Side-chain preferences of an antibody Fv against a bacterial methyltransferase domain

The target was a bacterial methylated-DNA-[protein]-cysteine S-methyltransferase DNA binding domain-containing protein: MSKKQEVLEYLQTIPKGKVTTYKNIAKIFGIHPRAVAMYMKHNKFPDKYPCYKVVAHNGNLSGYNTEKGVSEKIERLRNDGIEVSDGKIDEKYII

The starting binder was an antibody Fv: VH: QVQLVQSGAEVKKPGASVKVSCKASGYTFTDAYMNWVRQAPGQGLEWMGDIDTEDGDTQYDKKFQGRVTMTRDTSISTAYMELSRLRSDDTAVYYCAREPKFPAYNYGTAVWGQGTTVTVSS VL: DIQMTQSPSFLSASVGDRVTITCRASQGIEDLLAWYQQKPEKAPKRLIYATSNLESGVPSRFSGSGSGTEFTLTISSLQPEDFATYYCQQGASPTDTFGQGTKLEIK

The predicted pose of the binder on its target:
């Protein structure tokens, strides 16, 4: 199993109402945060592997790989019960 | 335009420490990792570590663990690399290089400082 | 740790030649590989990122390919200004990031 596939499958373990960070995933898998960012960018199955649940360490929302970009990321986060204000989420949601 | 300007050349004796600065402009300083890479005369590129300029979190290559300290001052958009207990094989050019954090942009080290020559001799 | 091995370490070629430089990773790195050109006493310049994406302003004679553990940089028609040392860089882990380099000399 490739490192990319392991990271994508890890996303399925993030509890409802929670998110994680590029930095946290990088530490878990012993890879650089840039590798995590590229795995999220090239995720072909965002419904199966919820890359919308990966945010910057400070809670800022970064890009999203669907046609609607960040607006879709915000919509998916809100549907999961996560508040988004000024393109940012509260640290209480970050594991 | 993104620019990284490093401090000037240094001559040090074995056992001393050196601290190289890297002043950034043309981008939001805290939106990147600052990488440090060195190159000994006639040798290849050697990655030393990086720092998240927002929170100061660092990653070091194990070769330099215990001798290197990377810091930053966000108020002046400047990153620092300090190498202690210098020895003659630490003679090298030291580069800073910017790495964007976010996947919507380029990743890797596309913008480099001009380099800082550090000479360690007795 | 991911080790990067470049080959050849040294290459001599003529203007107009097709040149190929290879990088091999000790374990899979997906497409997380960049290529750099460095001229004497200058900082490295990134040519290619993510295996095959050409940087803006880099001549189209440069191209990259590969995946997993084996990657190539190709210069389709060597020019006098391509005389330099070339490095690959893996992006999958922070340790042992760069290959050892390939010095390209023009005959």

The site centred on a target helix bearing Pro33, Arg34, Ala35, Ala37, Met38, Tyr39, Lys41 and His42. Around it lay Lys4, Tyr22, Lys23 and loop segments at Gly30 to His32, Ala56 to Asn58 and Ser62 to Asn65. Numbering is sequential along each chain. Binder residues are marked heavy or light, and all others belong to the target.

All structures and binding outcomes described here were computed, and none was measured. Each variant was made from the best design so far, the incumbent, and its mutations were carried forward only if it ranked higher.

Heavy Pro103Arg/light Glu30Trp replaced a proline resting on target Tyr22 and Ala37 and a glutamate lying against Lys4 and Tyr39. The pair was expected to weaken binding. The variant could not be placed reliably on the target, so its contacts offered no explanation, and neither mutation could be singled out.

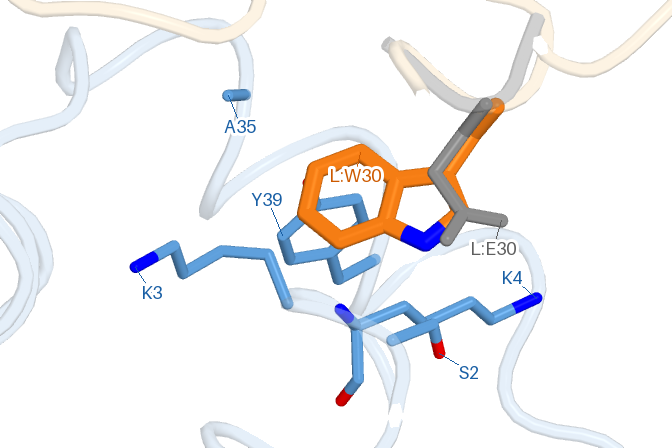
Light Glu30Trp is overlaid on the earlier pose near Lys4 and Tyr39, with the old side chain gray, the new one orange and target residues blue. Each close-up shows one of several predicted models, with close polar atoms joined by dashes; a bond that most other predictions lack is treated as absent in the text.

Heavy Ala104Phe/light Glu30Asp enlarged an alanine that only grazed Gly63 and shortened the glutamate beside Lys4 and Tyr39. Predicted binding improved, and this variant became the incumbent. The phenylalanine packed against Ala37, Lys41 and Gly63, while the aspartate kept contact with Tyr39. The ring plausibly filled unused space, although either mutation could have contributed.

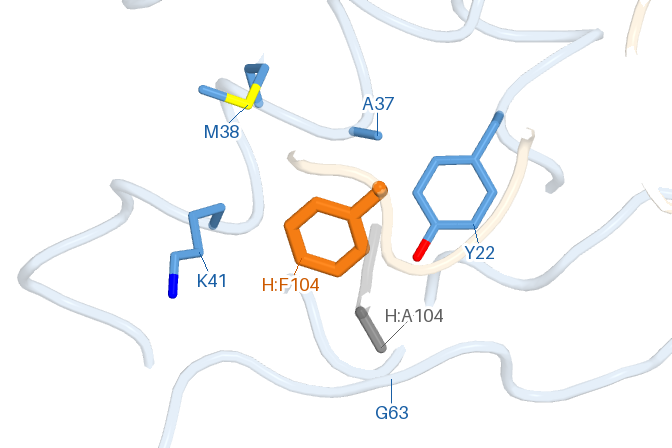
Heavy Ala104Phe is shown in the new pose with Ala37, Lys41 and Gly63.

Heavy Tyr33His/light Asp31Tyr altered a ring lying on His32 and Pro33 and an aspartate at the fringe of Met38 and His42. Judged against the incumbent, the modelled hold was neither firmer nor looser. The histidine made no stable contact, whereas the new tyrosine met Met38 and Tyr39 and hydrogen-bonded to the Met38 backbone. Loss and gain may have cancelled.

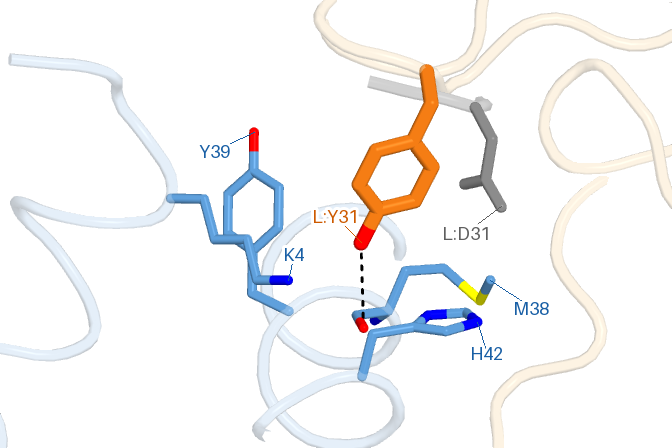
Light Asp31Tyr is shown with Met38, Tyr39 and His42.

Heavy Glu54Asp/Phe102Met changed a glutamate hydrogen-bonded to Asn58 and a ring against Ala56 and Ser62. With these mutations, predicted affinity stayed where it was. The shorter acid kept its hydrogen bond, but the methionine found no lasting partner and heavy Asp55 lost a hydrogen bond to His57. The contacts did not explain this tolerance.

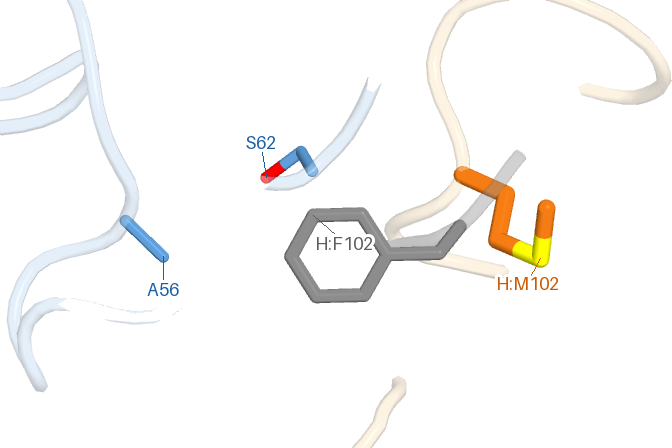
Heavy Phe102Met is shown with Ala56 and Ser62.

Light Pro94Tyr replaced a CDR-L3 proline touching Gly30 and Ile31. With it, computed binding held steady. The tyrosine covered the same residues, suggesting that extra bulk added little there. Elsewhere, the heavy Pro103 backbone gained a hydrogen bond to Lys41 and heavy Phe104 reached Met40, without evident benefit.

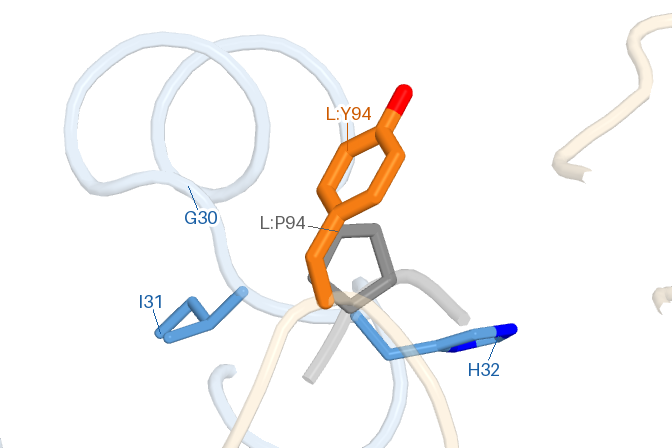
Light Pro94Tyr is shown with Gly30, Ile31 and His32.

Heavy Phe102Lys/Phe104Gly removed both CDR-H3 phenylalanines, the first from Ala56 and Ser62, the second from Ala37, Lys41 and Gly63. This was expected to weaken binding greatly. No dependable pose emerged, but lost aromatic packing and a more flexible loop were plausible causes.

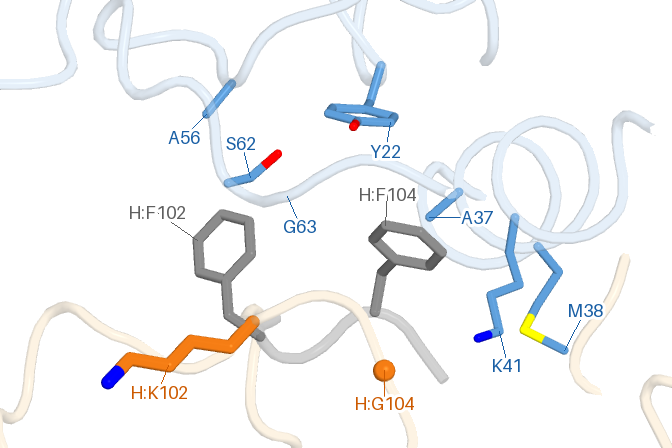
Heavy Phe102Lys/Phe104Gly is overlaid on the earlier pose near Ala37, Lys41, Ala56, Ser62 and Gly63.

Light Asp30Trp/Pro94Gln exchanged the aspartate on Tyr39 and the proline on Gly30 and Ile31. Here, predicted binding suffered. The tryptophan spread over Ala35, Met38 and Tyr39 and the glutamine kept the proline's partners, but the binder shifted. Despite a new salt bridge from heavy Asp55 to Lys27, hydrogen bonds from heavy Asp50 to His32 and heavy Glu54 to Asn58 were lost, and heavy Lys101 approached the like-charged Lys23. Both variants with this tryptophan fared worse, suggesting excessive bulk, though neither isolated it.

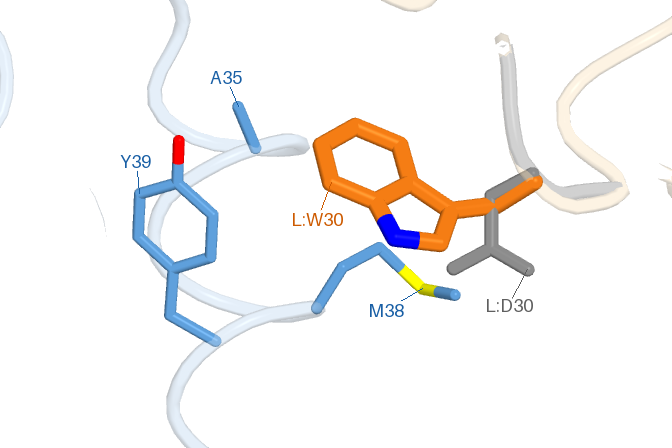
Light Asp30Trp is shown in the new pose with Ala35, Met38 and Tyr39.

Light Asp31Ser removed a charge that only brushed Met38 and His42. Against the incumbent, the predicted hold was no firmer and no looser. The serine scarcely reached Met38, consistent with a peripheral position, and heavy Tyr33 left Pro33 at no apparent cost.

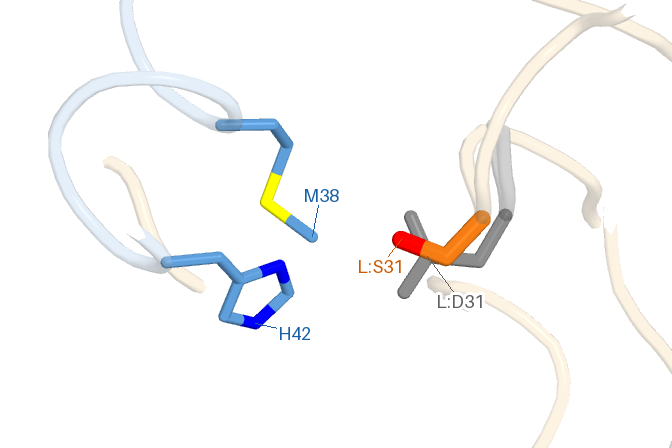
Light Asp31Ser is shown with Met38 and His42.

Heavy Phe102Lys alone replaced the ring on Ala56 and Ser62. With it, computed affinity fell. The lysine made no persistent contact, and packing was lost between heavy Tyr33 and Pro33 and between heavy Glu54 and Asn58. Since methionine had been tolerated in a paired variant, the cost probably came from putting charge in a nonpolar position. The steeper fall with heavy Phe104Gly included suggested that the second ring also mattered.

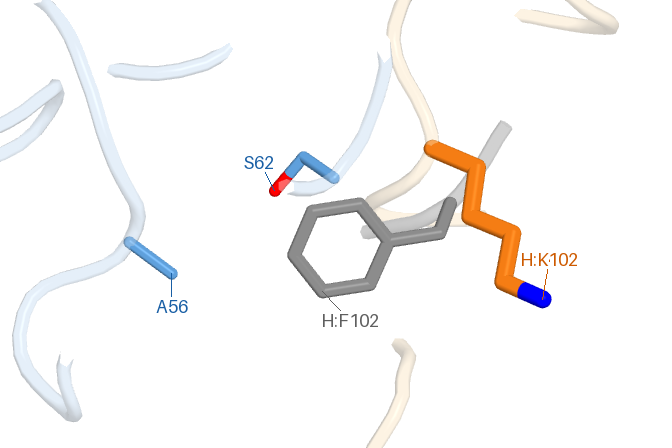
Heavy Phe102Lys is shown with Ala56 and Ser62.

Light Leu32Pro/Ser93Asp changed a leucine seated on Ala35, Met38 and Tyr39 and a serine skimming Ile31, His32 and Arg34. With this pair, modelled binding weakened. The pose was uncertain. Proline may have covered the helix poorly or distorted CDR-L1, but the aspartate could not be excluded as a cause.

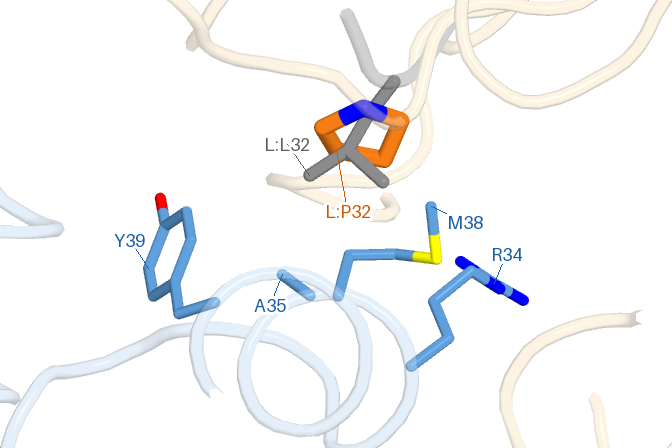
Light Leu32Pro is shown with Ala35, Met38 and Tyr39.

Light Pro94Lys put a charge where proline had touched Gly30 and Ile31. It was expected to leave binding as it was. The lysine retained only Gly30, and heavy Tyr107 parted from Met38. This position appeared permissive, perhaps because a long side chain could turn toward solvent.

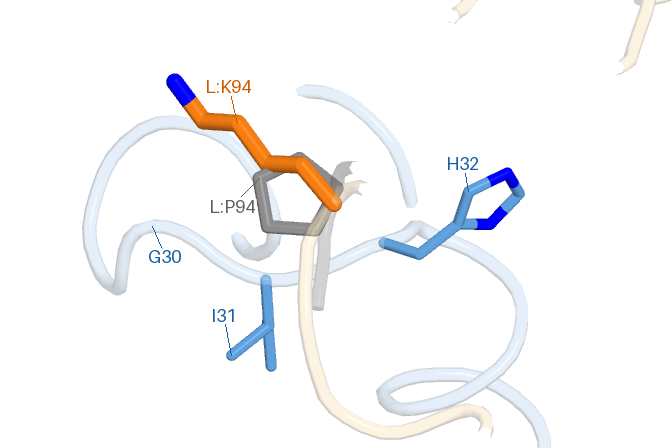
Light Pro94Lys is shown with Gly30, Ile31 and His32.

Heavy Glu99Ile replaced a CDR-H3 glutamate that both packed against Arg34 and formed a salt bridge with it. Predicted binding improved greatly, and the variant became the incumbent. The isoleucine still lay against Arg34, and heavy Tyr33 traded Pro33 for that arginine. Heavy Pro103 gained Met38 and a backbone hydrogen bond to Lys41, while heavy Tyr107 left Arg34 and Met38. Burying a carboxylate can cost more in lost hydration than a salt bridge repays. Isoleucine may have removed that cost and let the loop resettle, with light Asp96 balancing the arginine's charge.

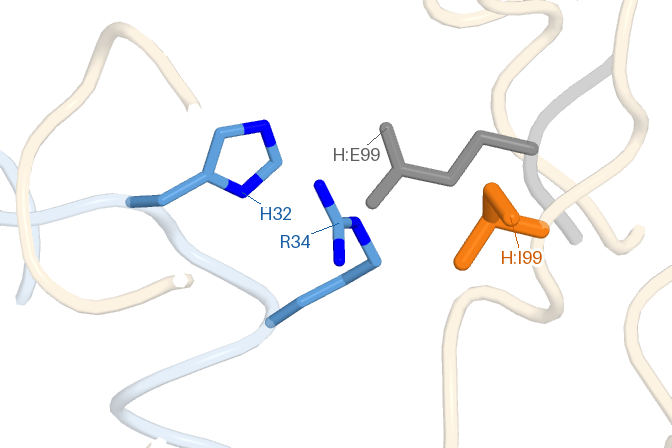
Heavy Glu99Ile is shown with His32 and Arg34.

Light Ala92Leu enlarged a residue whose backbone hydrogen-bonded to that of His32. Judged against the new incumbent, the computed hold was neither firmer nor looser. The leucine added contact with Ile31 and kept the bond, which presumably depended little on the side chain.

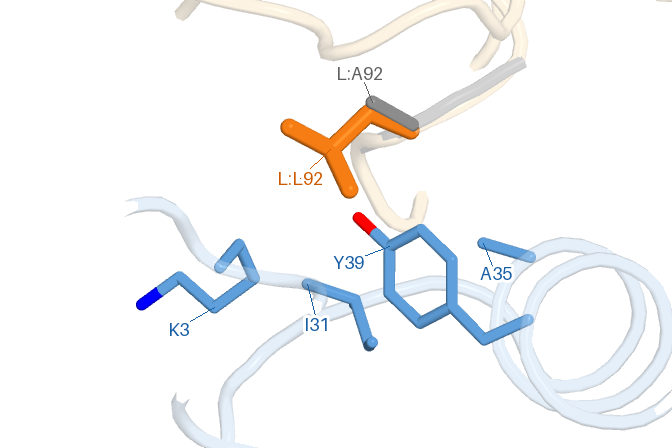
Light Ala92Leu is shown with Ile31, Ala35 and Tyr39.

Heavy Phe102Lys was then made in this incumbent, where the ring lay on Tyr22 and Ser62. With it, predicted affinity fell sharply. The lysine hardly reached Ser62, heavy Phe104 lost Gly63, and light Tyr49 and light Ala50 both lost Met38. A nonpolar residue here seemed to support packing well beyond its own contacts.

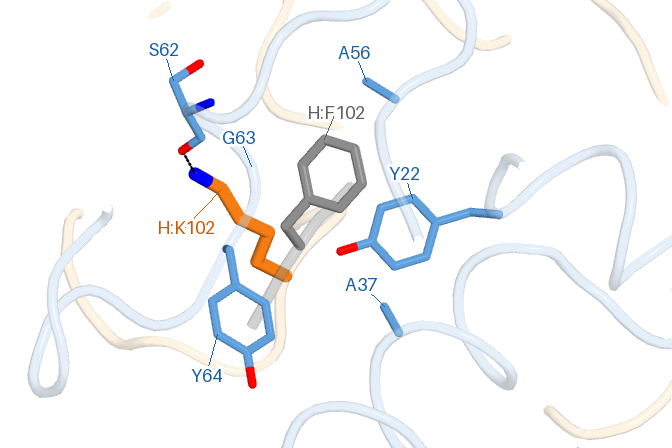
Heavy Phe102Lys is shown with Tyr22, Ser62 and Gly63.

Heavy Asp50Leu/light Leu32Val removed a hydrogen-bond partner of His32 and shortened the leucine on Ala35, Met38 and Tyr39. With both changes, modelled binding weakened greatly. No trustworthy pose was obtained, so the missing polar group, the reduced reach or both could have been responsible.

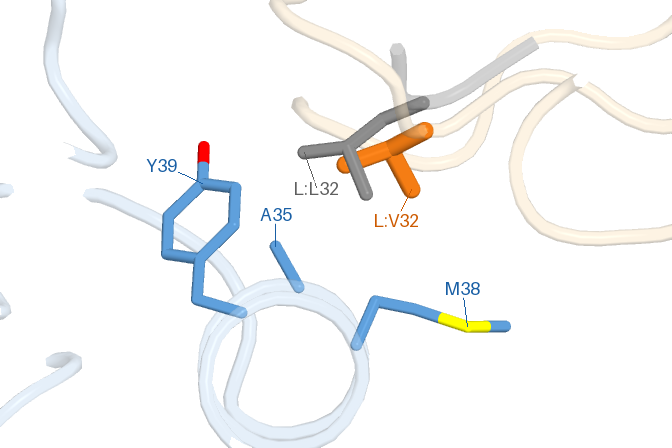
Light Leu32Val is shown with Ala35, Met38 and Tyr39.

Heavy Phe102Lys/Phe104Gly recurred, with the first ring now on Tyr22 and Ser62 and the second on Lys41, Ser62, Gly63 and Tyr64. The pair was again expected to weaken binding greatly. The lysine packed against Tyr22 and hydrogen-bonded to it, but sat near target Lys73. The glycine only grazed Lys41, and the heavy Pro103 backbone bond to that residue disappeared. Repulsion and lost packing probably outweighed the new bond.

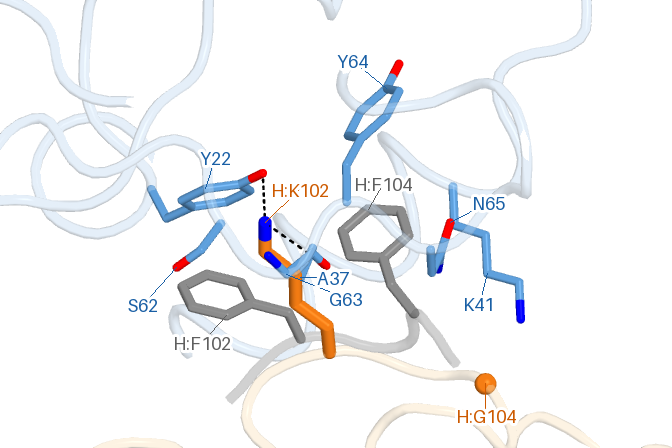
Heavy Phe102Lys/Phe104Gly is shown with Tyr22, Lys41, Ser62, Gly63 and Tyr64.

Light Asp96Tyr replaced the aspartate salt-bridged to Arg34. In this case, predicted binding was unaffected. The tyrosine lay against His32 and hydrogen-bonded to it, and the heavy Pro100 backbone bonded to Arg34, while light Tyr49 and light Ala50 left Met38. The new interactions may have offset the losses.

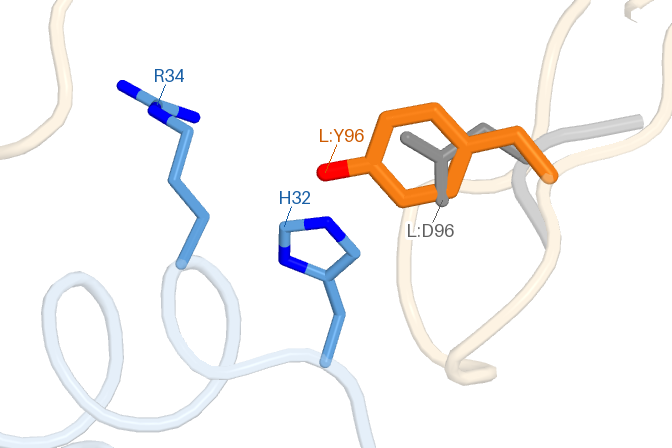
Light Asp96Tyr is shown with His32 and Arg34.

Heavy Pro100Glu/light Leu32Lys substituted charges for a proline in marginal contact with Arg34 and the leucine on Ala35, Met38 and Tyr39. Against the incumbent, the predicted hold was far looser, and the pose could not be established. Lysine probably suited that nonpolar patch poorly, although losing the proline could also have unsettled CDR-H3.

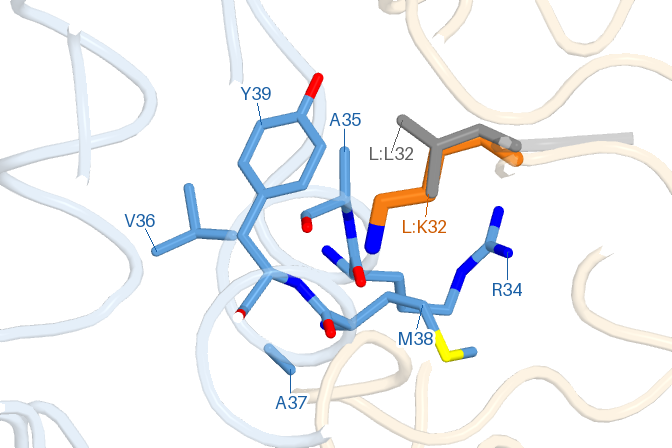
Light Leu32Lys is overlaid on the earlier pose near Ala35, Met38 and Tyr39.

The best design overall carried heavy Glu99Ile/Ala104Phe and light Glu30Asp. Its interface was modelled with confidence, and its predicted binding was far better than that of the start.

Its sequence was: VH: QVQLVQSGAEVKKPGASVKVSCKASGYTFTDAYMNWVRQAPGQGLEWMGDIDTEDGDTQYDKKFQGRVTMTRDTSISTAYMELSRLRSDDTAVYYCARIPKFPFYNYGTAVWGQGTTVTVSS VL: DIQMTQSPSFLSASVGDRVTITCRASQGIDDLLAWYQQKPEKAPKRLIYATSNLESGVPSRFSGSGSGTEFTLTISSLQPEDFATYYCQQGASPTDTFGQGTKLEIK

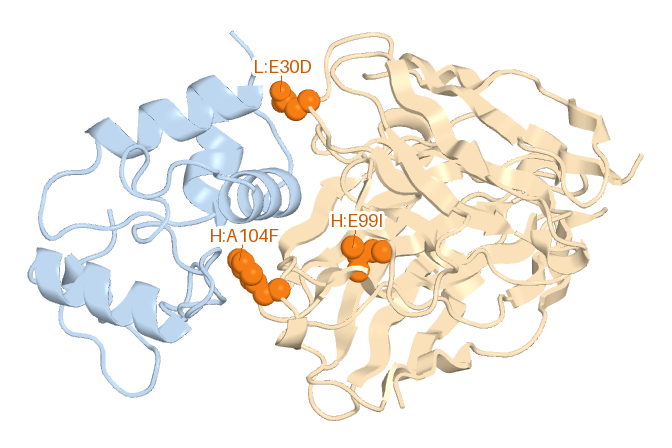
The final complex is shown with the target pale blue, the binder pale orange and side chains differing from the start as orange spheres.

Taken together, the predictions favored a largely nonpolar CDR-H3 contact surface: heavy Ile99 against Arg34, heavy Phe102 on Tyr22 and Ser62, heavy Pro103 on the helix, and heavy Phe104 between Lys41 and the Ser62 to Tyr64 loop. Single mutations supported the first two most directly. Paired variants also pointed to light Leu32 on Ala35, Met38 and Tyr39, with a small acid at light position 30. Around this core, the best design kept hydrogen bonds from heavy Asp50 to His32 and heavy Glu54 to Asn58, along with aspartates at heavy positions 52, 55 and 57 facing Lys23, which were never varied.

Light positions 31, 92, 94 and 96 accepted the substitutions tried without predicted gain. The predictions disfavored lysine at heavy position 102 and, less certainly because the mutations came in pairs, glycine at heavy 104, tryptophan at light 30, and replacement of light Leu32, heavy Asp50 or either CDR-H3 proline.